# Designing a minibinder against an AIG2-like domain protein

The target is a gamma-glutamylcyclotransferase AIG2-like domain-containing protein from Actinomycetes.

Target sequence, possibly a single domain of the protein: MPLLFSYGTLQDPAVQRANFGRELDGRRDRLPGYAAELLEVADPDVPPSHHPVVRHTGDDADGVDGTVFDVTEDELAVADRYEIDDHHRILVSLGSGVRAWVYVAA

Starting minibinder: DKEKIIRNFAEFLRIKGYIKNEIEEYGSIDKDYLKKVIKFGDKQIKKIENTKDPELIRVKGNFIEIRDFLKEILNQ

Nothing here has been tested at the bench: the structures and all effects on binding are a model's predictions.

## The target's proline loop and Tyr82

We begin with Y33F, in the binder's second helix, and it comes out far behind the starting design in the prediction. The binder's Tyr33 rests against Pro47 and Pro48 in a target loop and hydrogen-bonds to the Pro48 backbone. Phenylalanine keeps the ring but lacks the hydroxyl, and the model can no longer place the binder reliably. That hydrogen bond is probably an important anchor. The starting design remains our template, the best design so far, on which each step builds.

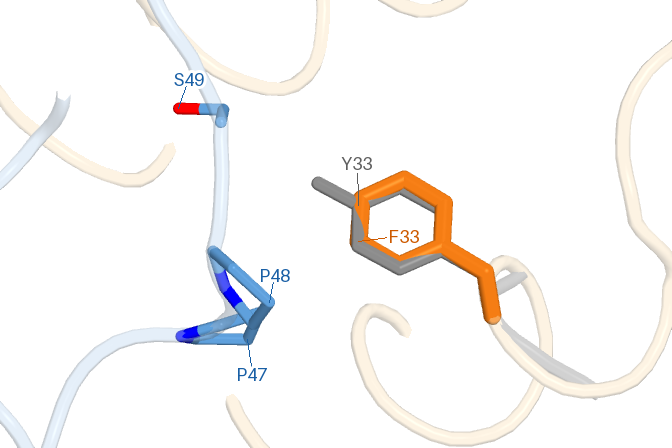
Y33F laid onto the earlier design's pose, with the old side chain in gray, the new one in orange and the target's Pro47, Pro48 and Ser49 in blue. These views use one predicted model apiece and draw its polar contacts as dashes; the discussion ignores those that don't recur across predictions.

Now take A10S, in the first helix, which comes out level with the template. Serine sits against the target's Tyr82 just as alanine does. Elsewhere, the binder's Glu65 gains a salt bridge to target Arg17, while its Ile6 loses contact with target Arg81. A small polar group seems tolerable here, but we keep alanine.

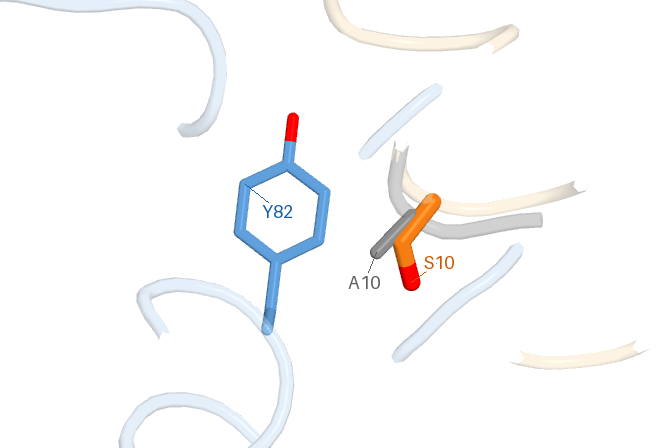
A10S beside the target's Tyr82.

At the same position, A10L falls behind in the prediction. Leucine still touches the target's Tyr82, but the binder loses two contacts: Ile6 with target Arg81, and Lys36 with target Pro47. Since serine also loses the first at no cost, the likelier trouble is bulk, with leucine perhaps nudging the binder out of position.

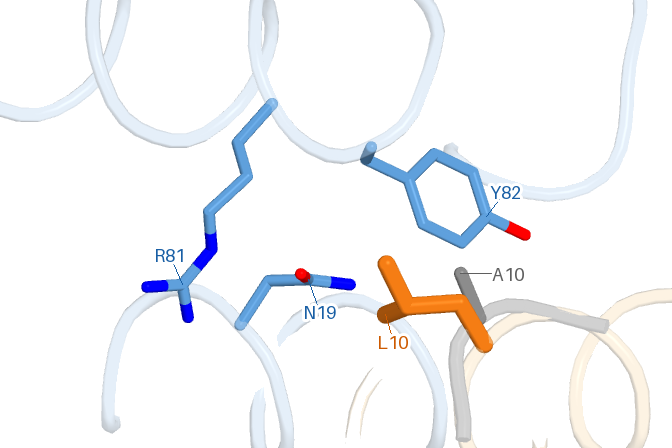
A10L with the target's Asn19, Arg81 and Tyr82.

Back on the second helix, F40Y comes out behind. The binder's Phe40 lies against the target's Val46 and Pro47, and with tyrosine the modelled complex becomes uncertain. A hydroxyl may be hard to accommodate against these nonpolar side chains. Compare binder position 33: the two aromatic residues face the same loop, yet neither swap between phenylalanine and tyrosine is tolerated.

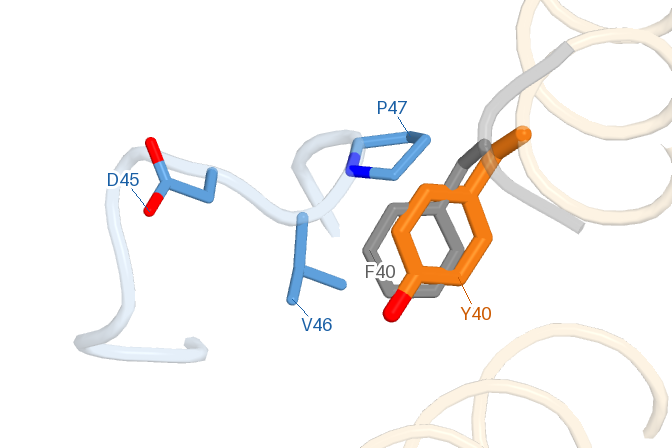
F40Y next to the target's Asp45, Val46 and Pro47.

## The binder's first helix

With K16R, the design comes out ahead in the prediction. The binder's Lys16 forms a salt bridge with Asp12 in a target loop, and arginine keeps that partner. Its guanidinium group can offer a carboxylate two hydrogen bonds side by side, which may make a better version of the same pairing. This variant becomes the template.

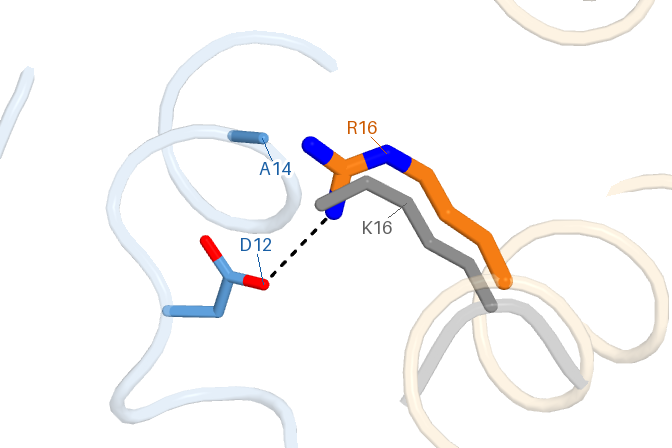
K16R with the target's Asp12 and Ala14.

One helical turn away, L13K lands far behind that template. The binder's Leu13 nestles among the target's Val15, Ala18 and Tyr82, bridging two helical segments. With lysine, no dependable binding arrangement emerges. The likely cost is putting a charge into a hydrophobic patch while giving up leucine's fit.

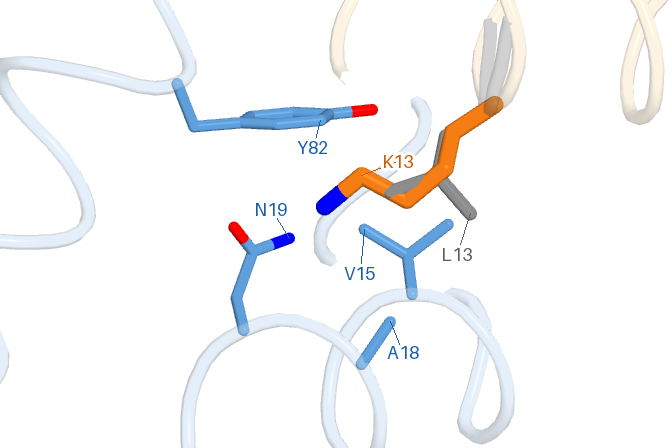
L13K laid onto the earlier design's pose, among the target's Val15, Ala18, Asn19 and Tyr82.

The next step pairs two substitutions, R14K/K39E, and the prediction puts it ahead. The binder's Lys14 does everything Arg14 does: it leans on the target's His51 and Tyr82, hydrogen-bonds to the Tyr82 backbone and forms a salt bridge with Glu83. Binder position 39, in the second helix, has no lasting target contact either way.

Meanwhile, the binder's Glu11 leaves target Val41 and sits near the like charge of target Asp86. These contacts don't explain the gain, and we cannot credit either substitution alone. Both enter the template.

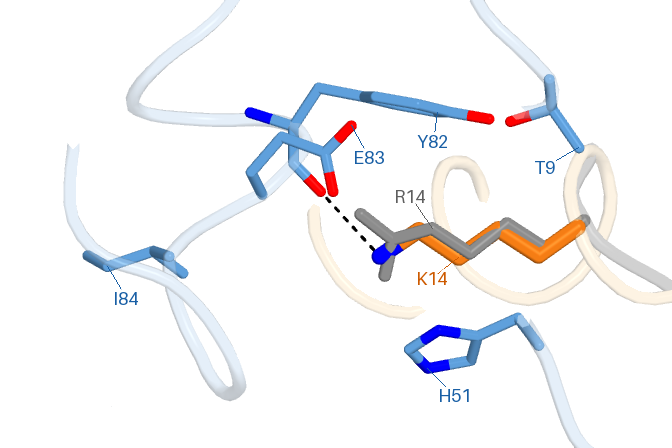
R14K with the target's Thr9, His51, Tyr82, Glu83 and Ile84.

Next is a charge reversal, E11K, which comes out ahead in the prediction. Lysine keeps the contact with the target's Val46, and in place of the close approach to Asp86 it forms salt bridges with target Asp43 and Asp85. The binder's Lys4 loses its own bridge to Asp43. Turning repulsion into attraction between these acidic loops probably outweighs that loss, and we carry Lys11 forward.

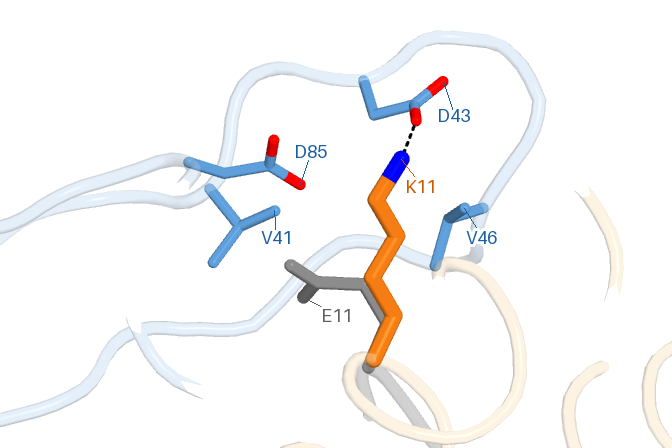
E11K with the target's Val41, Asp43, Val46 and Asp85.

## Around the edges of the interface

Another reversal, E72K in the third helix, leaves the prediction essentially unchanged. Neither side chain makes a sustained contact with the target. The bridge from binder Lys4 to target Asp43 returns, without evident benefit, so the template stays. Positive charge seems to need a well-placed partner to help.

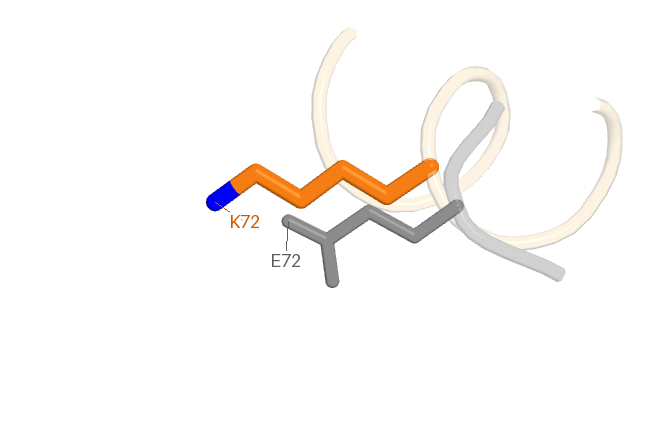
E72K, with no target residue near enough to be drawn.

F9L, in the first helix, moves the design ahead in the prediction. The binder's Phe9 touches the target's Ala18, whereas the smaller leucine has no persistent target contact. Losing a contact doesn't explain an improvement. Perhaps leucine lets the neighbouring side chains settle better, but that is conjecture. Leu9 joins the template.

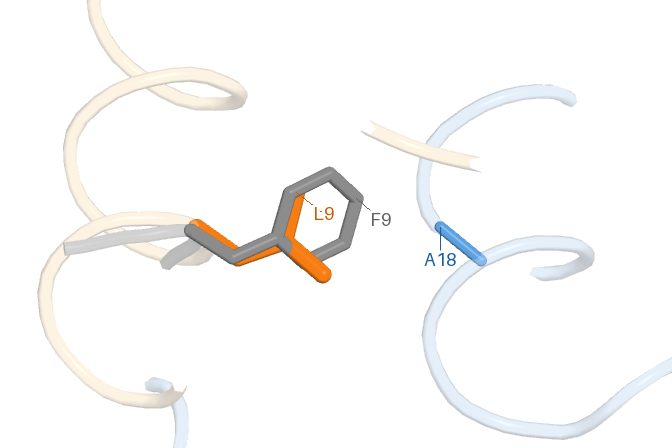
F9L near the target's Ala18.

For K36E, in the second helix, the prediction is a draw. The binder's Lys36 only grazes the target's Pro47, and glutamate lies against it more fully. Proline offers no charged partner, which may be why either charge is acceptable. We keep lysine.

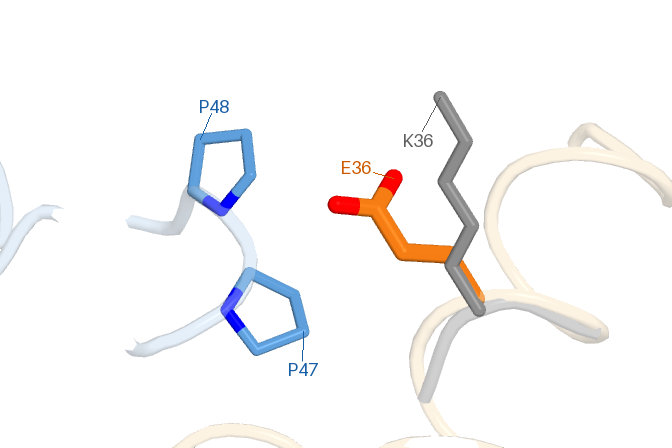
K36E beside the target's Pro47 and Pro48.

Near the start of the first helix, E3M comes out neither ahead nor behind. The binder's Glu3 forms a salt bridge with the target's Arg81, which the uncharged methionine merely brushes. This bridge appears dispensable, possibly because the binder's Glu55 can also pair with Arg81. The template is unchanged.

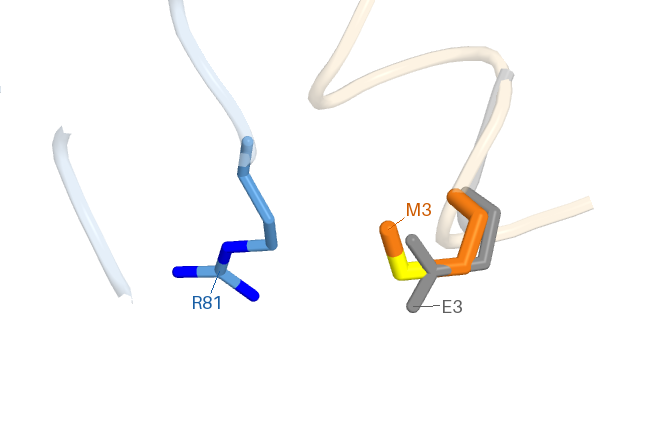
E3M with the target's Arg81.

## The target's helices and His50

We return to binder position 13 with L13V, which comes out far behind in the prediction. Valine keeps the target's Val15 and picks up Thr9, but no longer reaches Ala18 or Tyr82. The binder's Lys14 loses both its packing and its backbone hydrogen bond with target Tyr82, and its Lys20 loses a bridge to target Asp12.

New contacts, from binder Glu3 to target Arg81 and from binder Arg7 to target Ile84 and Asp85, do not compensate. Taken with the lysine result, this suggests the site needs leucine's length and shape as well as its nonpolar character.

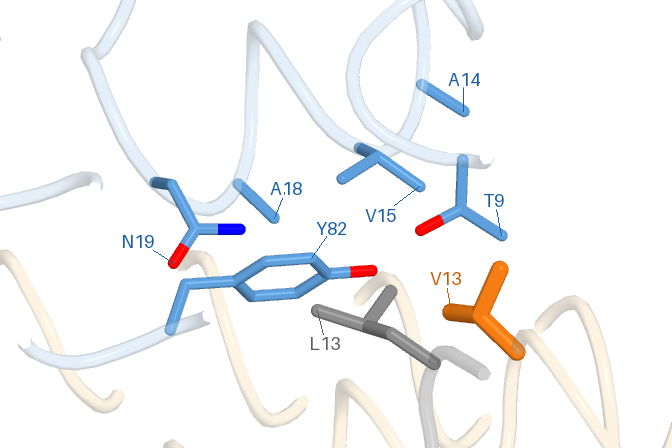
L13V among the target's Thr9, Ala14, Val15, Ala18, Asn19 and Tyr82.

The prediction places Y18H/N62V behind the template. The binder's Tyr18, in the first helix, lies against the target's Ser49 and His50. Histidine keeps Ser49 but trades the packing on His50 for a hydrogen bond to its backbone. In the third helix, the binder's Asn62 touches target Ala18 and hydrogen-bonds to its backbone, while valine retains only the packing. Either the smaller ring or the lost hydrogen bond could be responsible, and this step cannot separate them.

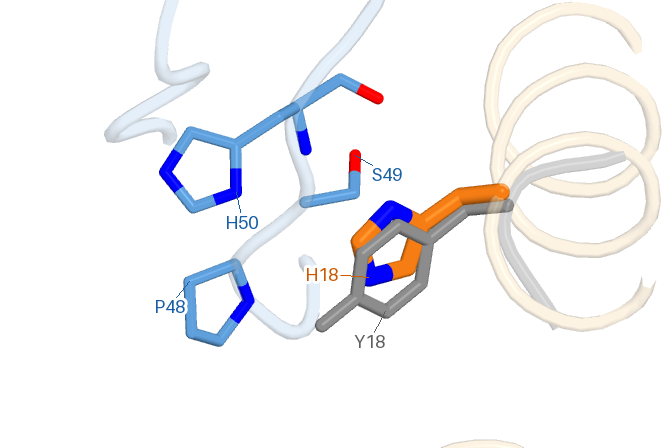
Y18H with the target's Pro48, Ser49 and His50.

A10N/K14R comes out behind as well. The binder's Asn10 stays against the target's Tyr82 and adds a hydrogen bond to Asn19. Its Arg14 keeps both interactions with Tyr82 and touches target Ile84, but lacks the salt bridge to Glu83.

The changes spread further. Binder residues Lys11, Ile15 and Phe40 gain packing with target Asp43, Val46 and Asp45, respectively. Yet Phe40 leaves target Pro47, and the bridges from binder Lys20 to target Asp12 and binder Glu55 to target Arg81 disappear. The outcome fits a preference for a small residue at binder position 10, or for lysine at 14, but isolates neither.

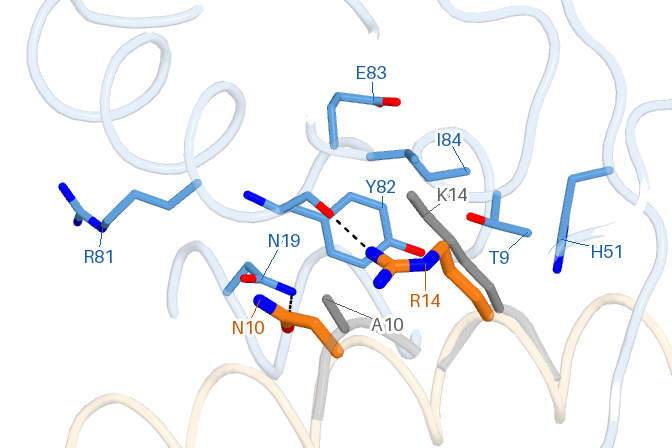
A10N/K14R with the target's Asn19, His51, Arg81, Tyr82, Glu83 and Ile84.

With E65W, in the third helix, the design comes out about even with the template. The binder's Glu65 makes only glancing contact with the target's Arg17, and tryptophan settles against target Ala14 instead. A large ring at this apparently peripheral spot brings no predicted advantage, so we keep glutamate.

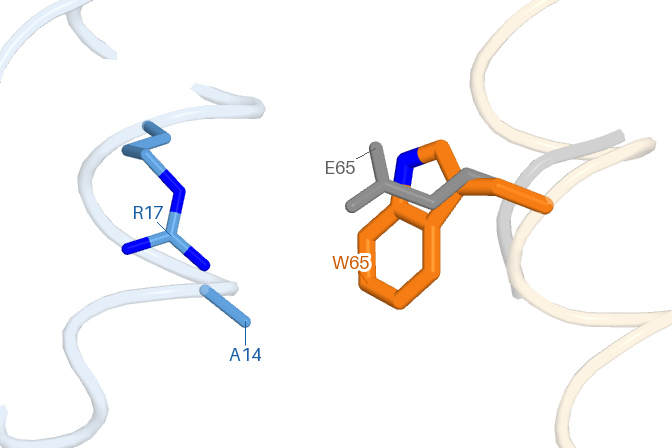
E65W beside the target's Ala14 and Arg17.

## What this target asks of a binder

The best design carries F9L/E11K/R14K/K16R/K39E. It comes out far ahead of the starting design in the prediction, with a confidently modelled interface.

Final sequence: DKEKIIRNLAKFLKIRGYIKNEIEEYGSIDKDYLKKVIEFGDKQIKKIENTKDPELIRVKGNFIEIRDFLKEILNQ

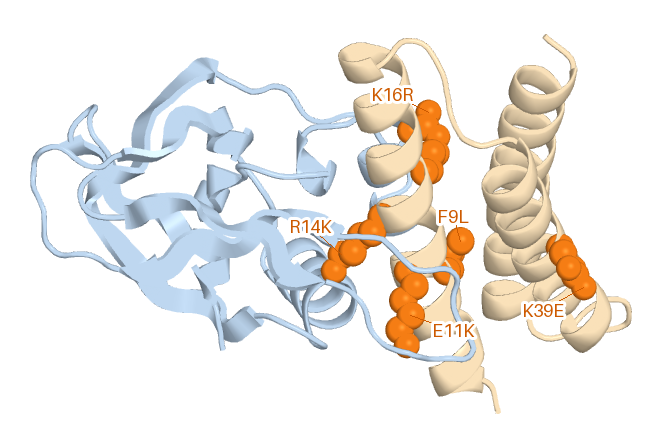
The whole final complex, with the target in pale blue, the binder in pale orange and the side chains that differ from the start as orange spheres.

The predictions favor two closely fitted regions. Against the target's helices, the binder needs Leu13 to span Val15, Ala18 and Tyr82, with a small residue, alanine or serine, at position 10. Against the target's proline loop, it needs Tyr33 with its hydrogen-bonding hydroxyl and Phe40 with its bare ring.

Around these, the predictions favor positive side chains that meet the target's acidic residues: binder Arg16 at Asp12, and binder Lys11 near Asp43 and Asp85. The binder's Lys14, which reaches target Glu83 and the Tyr82 backbone, is worth keeping, as are its Tyr18 and Asn62, though all three are tested only in pairs. Leucine is preferred to phenylalanine at binder position 9, while positions 3, 36, 65 and 72 tolerate the substitutions tried.

What the predictions argue against is a charged or shorter residue at binder position 13, bulk at 10, an acid at 11, and exchanging phenylalanine and tyrosine at 33 or 40.